# Designing a minibinder against a Bro-N domain-containing protein

The target is a Bro-N domain-containing protein from Bacteroidales, and the sequence used here may represent just one of its domains.

Target sequence: MSMETTDKGTLKIRMDNECRKFVVFNPINRTVWMRKCELIELFDVYTQTIDDCIQGIIKANVFDIETVCKCDLTQRGNRIEHIPYEFSLEFIIAMAFRINSENAKLLREWFLREVLRPKGVFVQVLIGKQNYQWN

The starting design is a helical minibinder of 79 residues: MEELLRELERALERGDIRRAVELIERIRRETEGDPERIERTAREVVRMLEEAVRRTGTDRARLLDIFIKALMKAAKARQ

Co-folded model of the target and the binder:
């Protein structure tokens, strides 16, 4: 069906024939980049929940925002503001641990499962910094 | 495993990222090669975090931020 995210990867939750939800994760260039509209669908929550979550993560200063988001720069008075519009895998995982929804819970469990597996797909993506030494 | 999860919770509450990474790596080793135990343990870790946030009244952002940092470091340490 979809071809829209082949250059940004995909992270989705789908249902099987028994109405069980499962995670579909297809990284490209060892990452995934998602826009806010895609995150609303992924987490199955209202837009305001996504906005509040994004603001909370930025306020907590967990990340250097330029390393985990693509931002527009705007001037507000004497300051330059970074307005994020696309979010990397690391940011999305942080969102999963802050959002209270069935999909977010499934993503949290999926992430933990993948970190614990010897050769989990998620672990391969996260260590991509070493992997972009072309090993 | 129960003791490892309690130690992990304590490390997260006090912000000890290095200890949290060590504990995550020990949990991974103890579950290695056992898919059903990995599944159960993943659910137990998530449950522990949800309960810790609710029980302590701790700033939800701080505890979760420490946990995410520890997870990312542990994942990178696996090479």
């Amino acid at each position: 069906m979809s071809m829209e995210t082949t250059d940004k990867g995909t992270l989705k939750i789908r249902m099987d024939n028994e109405c069980r939800k499962f995670v579909v994760f297809n990284p490209i260039n060892r990452t995934v980049w998602m826009r806010k509209c895609e995150l609303i669908e992924l987490f199955d929550v209202y837009t305001q929940t996504i906005d509040d979550c994004i603001q909370g993560i930025i306020k907590a200063n967990v990340f250097d925002i330029e390393t985990v988001c693509k931002c527009d720069l705007t001037q507000r008075g004497n300051r330059i503001e970074h307005i994020p519009y696309e979010f990397s895998l690391e940011f999305i995982i942080a969102m999963a641990f802050r959002i209270n929804s069935e999909n977010a819970k499934l993503l949290r469990e999926w992430f933990l499962r993948e970190v614990l597996r010897p050769k989990g797909v998620f672990v391969q993506v996260l260590i991509g910094k070493q992997n972009y030494q072309w090993n | 495993m129960e003791e490892l999860l309690r130690e992990l919770e304590r490390a997260l509450e006090r912000g000890d990222i290095r200890r949290a990474v060590e504990l995550i790596e020990r949990i991974r080793r103890e579950t290695e090669g056992d898919p059903e135990r990995i599944e159960r343990t993943a659910r137990e870790v998530v449950r522990m975090l949800e309960e810790a946030v609710r029980r302590t009244g701790t700033d939800r952002a701080r505890l979760l931020d420490i946990f995410i940092k520890a997870l990312m470091k542990a994942a990178k340490a696996r090479q």

The site is a largely helical surface of the target, where nonpolar residues such as Phe97, Leu112 and Leu116 lie among charged ones such as Arg98, Glu109 and Arg113. All structures and binding effects below are computed, not measured. Each step modifies the best design so far, called the incumbent, and is compared with it. Changes always refer to the binder.

## 1. R28P and L71P

Binder Arg28, in helix 2, rests on target Leu116, while Leu71, in helix 4, touches target Phe111. Binding is examined for the variant with proline at both positions, and the prediction is a large loss relative to the incumbent, which stays.

The model can no longer place the binder reliably. Proline lacks the amide hydrogen that a helix needs, so damage to the fold is plausible, though either change could be responsible.

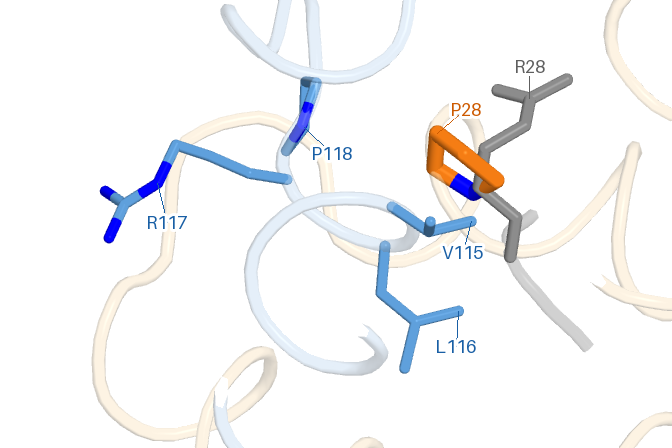
R28P near target Val115, Leu116, Arg117 and Pro118, with the old side chain gray, the new one orange and the target's residues blue. The close-ups each come from a single predicted structure, whose polar contacts are dashed; only those that persist from model to model count as bonds in the text.

## 2. L64M

Binder Leu64, in helix 4, lies against target Phe97. With L64M, predicted affinity rises, and this variant becomes the incumbent.

Methionine keeps the same partner, and its flexible, unbranched chain may fit the ring more comfortably. The other shifts do not explain the gain: binder Ile68 loses target Ala94, and binder Arg60 approaches the similarly charged target Arg108.

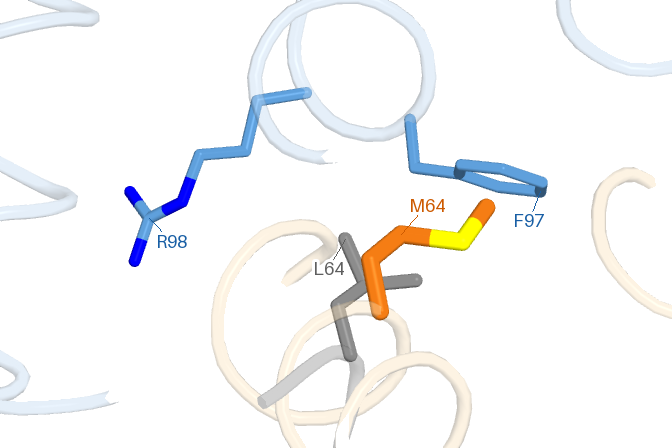
L64M beside target Phe97 and Arg98.

## 3. T31I

Binder Thr31, in helix 2, only grazes target Leu116. The affinity prediction for T31I is a decline from the incumbent, so threonine stays.

Isoleucine does settle against Leu116, and binder Glu32 and Ile68 also gain contacts. However, binder Met72 and Gln79 lose target Leu126 and Ile127. Better packing in one place may come at the expense of the fit elsewhere.

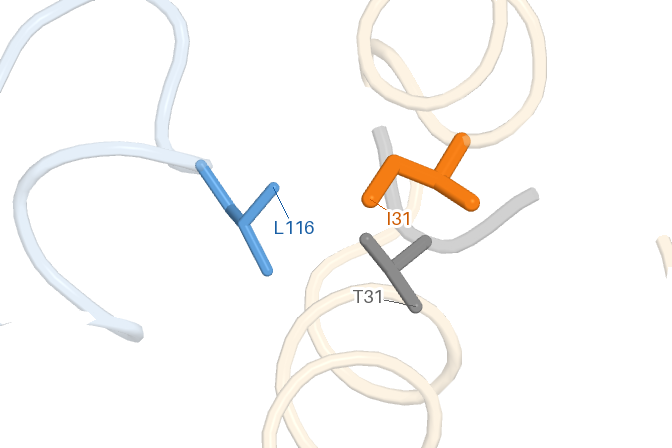
T31I beside target Leu116.

## 4. A42M and R60A

Binder Ala42, in helix 3, sits against target Leu112 and Arg113, and Arg60, in helix 4, lies near target Arg108. Swap in A42M and R60A, and the design ends up a weaker predicted binder. Neither is kept.

Ala60 has no lasting target contact, which removes a possible repulsion. Met42 touches target Glu109 and Leu112 instead of Leu112 and Arg113, while binder Ile38, Arg43 and Val46 each lose a partner. Methionine may crowd helix 3, but its effect is not isolated.

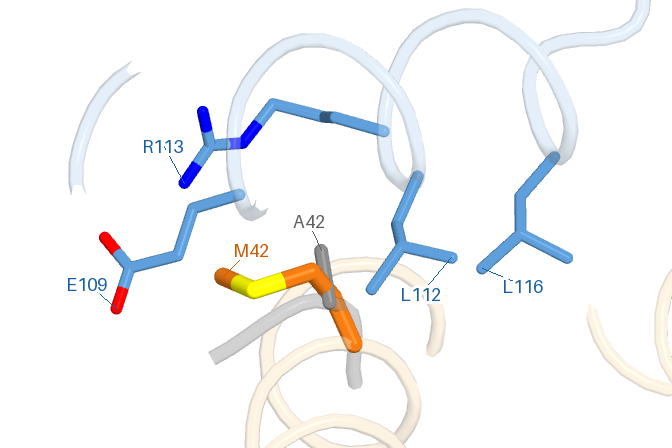
A42M among target Glu109, Leu112, Arg113 and Leu116.

## 5. F67D

Binder Phe67, in helix 4, contacts target Phe97 and Leu112. When the F67D variant is examined, modelled binding falls far below that of the incumbent, and the change is dropped.

No dependable binding arrangement emerges. The likely reason is that aspartate replaces a nonpolar surface with a charge, which is costly to bury between hydrophobic residues.

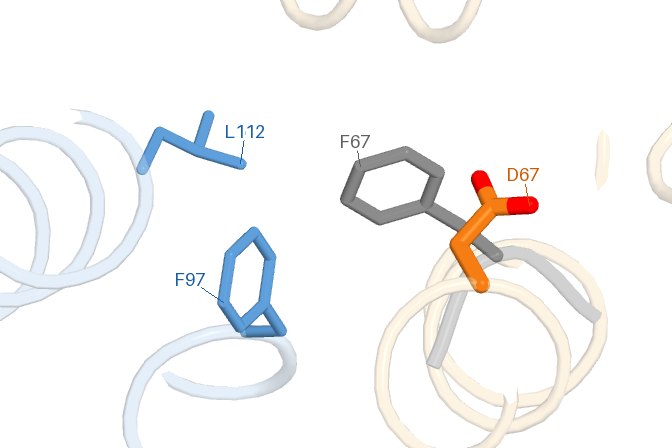
F67D beside target Phe97 and Leu112.

## 6. V46D

Binder Val46, in helix 3, touches the charged target residues Lys105, Arg108 and Glu109. Modified through V46D, the binder gains predicted affinity and becomes the new incumbent.

Aspartate forms salt bridges with Lys105 and Arg108, which probably outweigh the nearby negative charge of Glu109. Binder Arg78 also gains a hydrogen bond to the backbone of target Pro118. Compare step 5: the same amino acid fares very differently when its neighbours offer opposite charges.

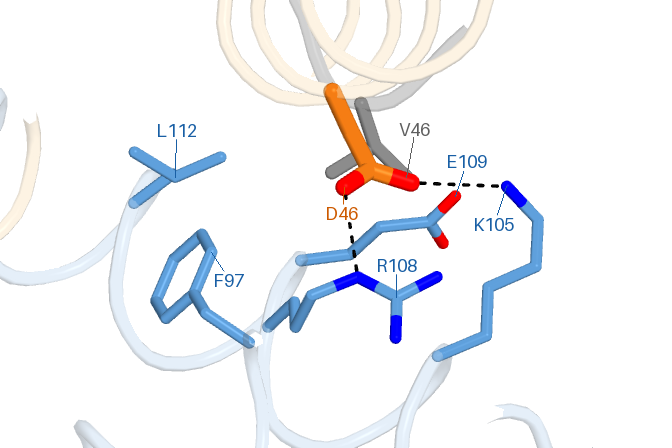
V46D among target Phe97, Lys105, Arg108, Glu109 and Leu112.

## 7. R28I

Binder Arg28 leans on target Leu116 from helix 2. For R28I, the computed affinity shows no real departure from the incumbent, which is retained.

Isoleucine only brushes target Val115 and Leu116, while binder Glu32 picks up target Pro118. The arginine therefore seems dispensable, suggesting that the loss in step 1 came from a proline rather than from the missing arginine.

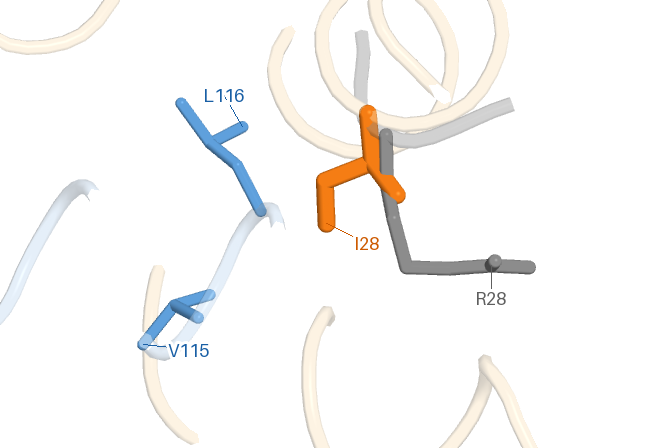
R28I beside target Val115 and Leu116.

## 8. Q79H

Binder Gln79, the C-terminal residue, lies outside the helix and touches target Ile127. Put in Q79H, and the design is expected to bind much like the incumbent, so glutamine stays.

Histidine keeps the Ile127 contact. Exchanging one polar side chain for another at a chain end probably alters little.

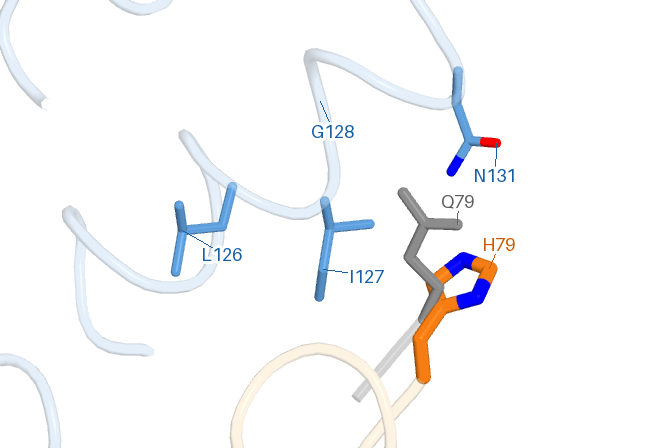
Q79H near target Leu126, Ile127, Gly128 and Asn131.

## 9. K69Y

Binder Lys69, in helix 4, lies along Val62 in a target loop. Binding is assessed for K69Y, and the predicted result is a large loss. The incumbent stands.

Tyrosine hardly reaches Val62, and binder Arg78 loses its hydrogen bond to target Pro118. A rigid ring may follow this loop less well than a flexible lysine, although the contacts only partly account for so large a drop.

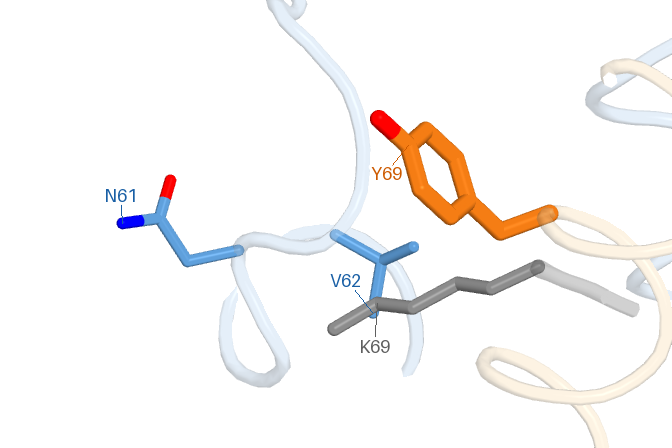
K69Y beside target Asn61 and Val62.

## 10. D46G and K76M

Binder Asp46 pairs with target Lys105 and Arg108, whereas Lys76, in helix 4, just skims target Ile127. With D46G and K76M together, predicted affinity falls, and both are set aside.

Gly46 forms no salt bridges and makes only faint contact with target Leu112. Met76 reaches target Tyr132 and Trp134, and binder Met72 also meets Trp134. The lost charge pairing and glycine's weak helix preference could outweigh this packing, but the two changes cannot be separated.

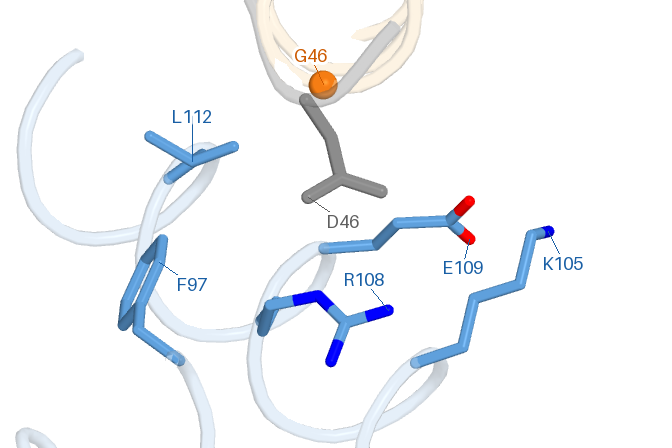
D46G among target Phe97, Lys105, Arg108, Glu109 and Leu112.

## 11. A61P

Binder Ala61, early in helix 4, has marginal contact with target Arg98. The affinity prediction for A61P is about level with the incumbent, and alanine stays.

Proline sits more fully against Arg98, to no evident benefit. It is probably tolerated because residues in a helix's first turn do not need to donate a helical hydrogen bond.

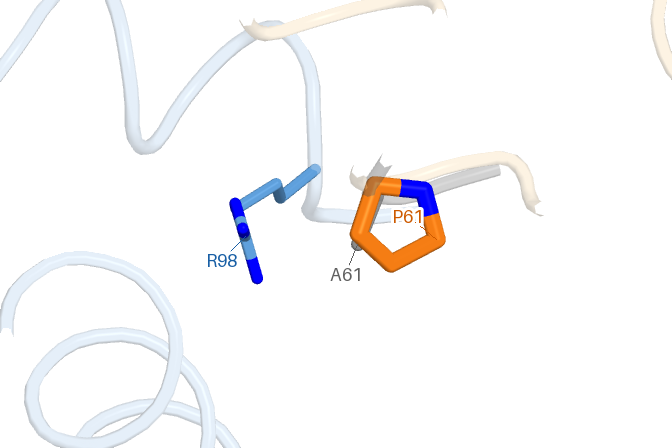
A61P beside target Arg98.

## 12. T41S and I68S

Binder Thr41, in helix 3, touches target Leu116, and Ile68, in helix 4, contacts target Ala94 and Phe97. Swap in T41S and I68S, and the design ends up a far stronger predicted binder. It becomes the incumbent.

The binder shifts on the target. Ser41 scarcely meets Leu116, and Ser68 lies against target Ile93 and Phe97. Binder Asp65 gains target Phe63, Ile66 gains target Val62, and Lys69 hydrogen-bonds to the Val62 backbone. Meanwhile binder Asp46 and Glu50 lose contacts with target Arg108, and Leu49 leaves Phe97. Smaller side chains may let helix 4 seat more closely, though neither serine can be credited alone.

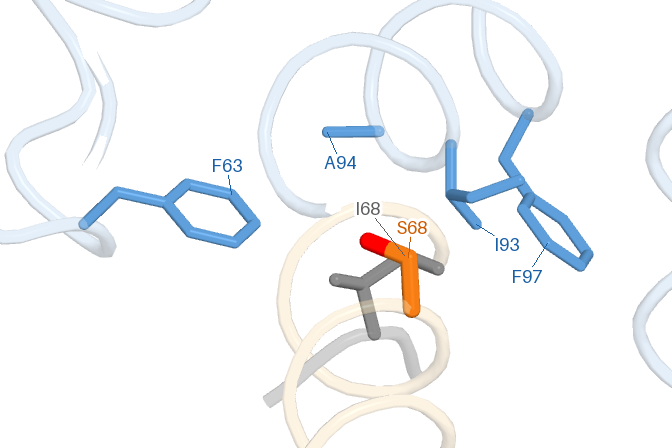
I68S among target Phe63, Ile93, Ala94 and Phe97.

## 13. I38N and R78F

Binder Ile38, in helix 3, touches target Leu116 and Arg117. Arg78, in helix 4, hydrogen-bonds to the backbones of target Glu114 and Arg117, and its own backbone bonds to target Lys119. The I38N and R78F variant is examined, and predicted binding drops sharply, leaving the incumbent in place.

Asn38 keeps Leu116 and bonds to its backbone, but loses Arg117. Phe78 touches Lys119 without any of arginine's hydrogen bonds. Binder Asp46 gains contacts, while Phe67 and Leu71 lose target Phe97. The missing hydrogen bonds are a plausible cause, though I38N may contribute.

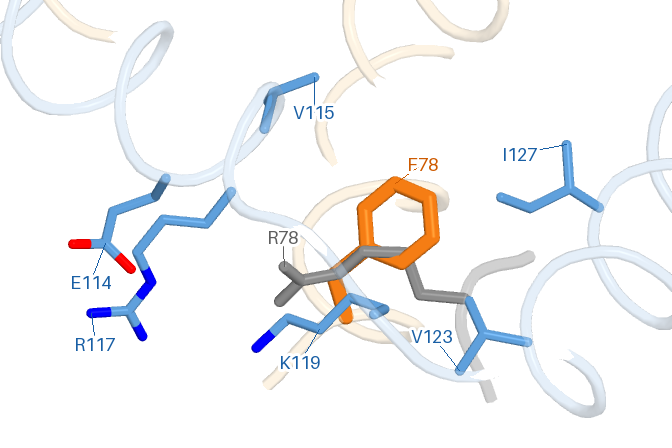
R78F, with the old binder laid onto the new pose, near target Glu114, Val115, Arg117, Lys119, Val123 and Ile127.

## 14. V45A and M72L

Binder Val45, in helix 3, meets target Leu112, and Met72, in helix 4, reaches target Leu89, Glu90, Ile93 and Phe111. Under V45A and M72L, computed affinity falls steeply. Neither is carried forward.

Ala45 has no consistent target contact, and Leu72 no longer reaches Leu89. Binder Ser68 also loses Ile93, although Phe67 gains Leu112. Both changes shorten a nonpolar side chain and may leave gaps, but their shares of the loss are unknown.

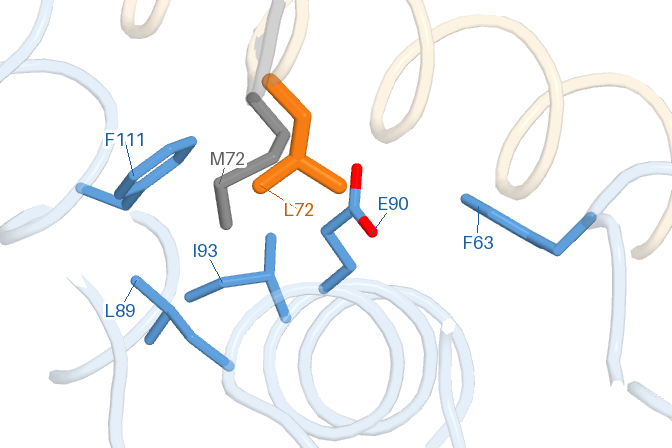
M72L among target Phe63, Leu89, Glu90, Ile93 and Phe111.

## 15. F67L

In the incumbent, binder Phe67 lies against target Phe97. Predicted affinity with F67L is essentially unchanged, and phenylalanine stays.

Leucine preserves that contact, and binder Lys76 gains target Arg30. Together with step 5, which tested an earlier design, this suggests that position 67 needs a hydrophobic side chain but not necessarily an aromatic one.

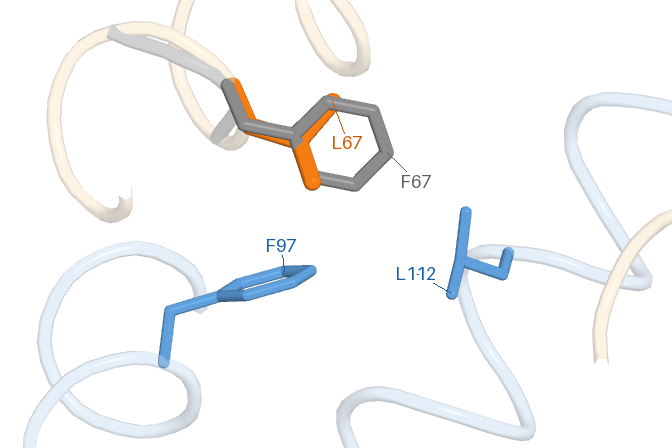
F67L beside target Phe97 and Leu112.

## 16. G33M and R78I

Binder Gly33, in a loop, lightly touches target Pro118, while Arg78 hydrogen-bonds with target Glu114, Arg117 and Lys119. Introduce G33M and R78I, and the design is expected to bind far more weakly. The incumbent remains.

Met33 rests on Pro118, Ile78 on target Val115, and binder Ala75 on target Phe111, but the hydrogen bonds at position 78 are gone. This echoes step 13 and points toward arginine's importance, although each test includes a second change, here the loss of a flexible loop glycine.

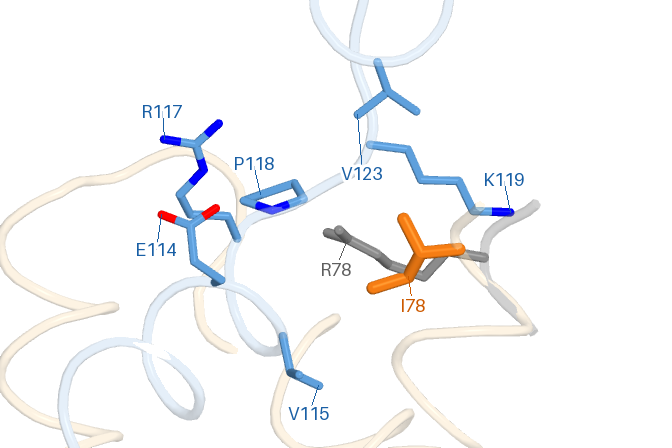
R78I near target Glu114, Val115, Arg117, Pro118, Lys119 and Val123.

## 17. D65L

Binder Asp65, in helix 4, touches target Val62 and Phe63 and forms a salt bridge with target Arg98. Binding is examined for D65L, and the prediction is a loss relative to the incumbent, so aspartate stays.

Leucine keeps only Val62, and binder Ile66 loses its own contact with that residue. Despite the nonpolar neighbours, this position appears to benefit from a charge that pairs with Arg98.

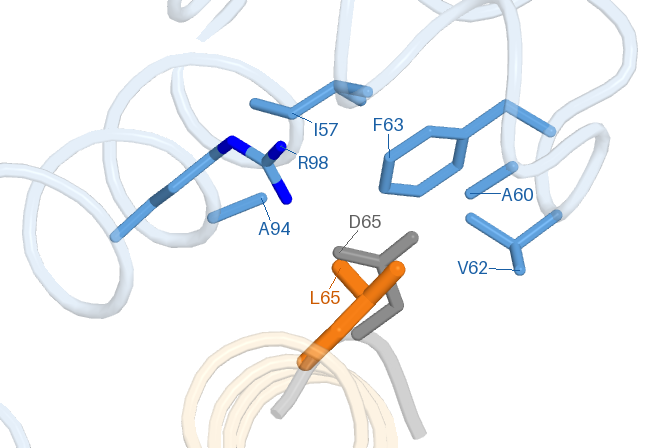
D65L among target Ile57, Ala60, Val62, Phe63, Ala94 and Arg98.

## What this target wants from a binder

The best design is the incumbent from step 12, carrying T41S, V46D, L64M and I68S. Its interface is modelled with confidence, and it is predicted to bind far better than the start.

Final sequence: MEELLRELERALERGDIRRAVELIERIRRETEGDPERIERSAREVDRMLEEAVRRTGTDRARLMDIFSKALMKAAKARQ

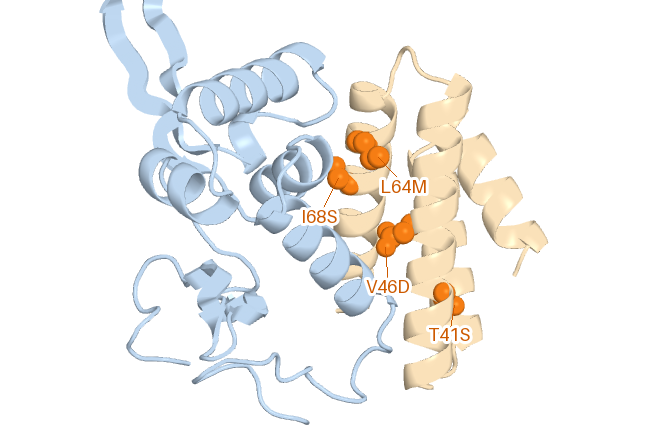
The whole final complex, with the target pale blue, the binder pale orange and the side chains that differ from the start as orange spheres.

The predictions favor a nonpolar centre supplied by binder helices 3 and 4. Met64, Phe or Leu at 67, and Leu71 meet target Phe97. Ile38, Val45 and Met72 cover target Leu116, Leu112 and the patch around Ile93, respectively, although these binder positions are tested only in paired changes. Serines at 41 and 68 are favored as a pair, apparently allowing a better overall fit.

Around this centre, the predictions favor specific polar partners: binder Asp65 for target Arg98, Lys69 for the Val62 backbone, and probably Arg78 for the backbones of Glu114 and Arg117. Binder Asp46 helps when it is introduced, but its salt bridges are not evident in the final pose. Binder positions 28, 61 and 79 accept some substitution.

The predictions argue against a buried negative charge at binder position 67, prolines in mid-helix, and hydrophobic replacements for the polar partners. Extra bulk at binder position 31, and possibly 42, is also disfavored: a new contact is of little use if it disturbs the rest of the interface.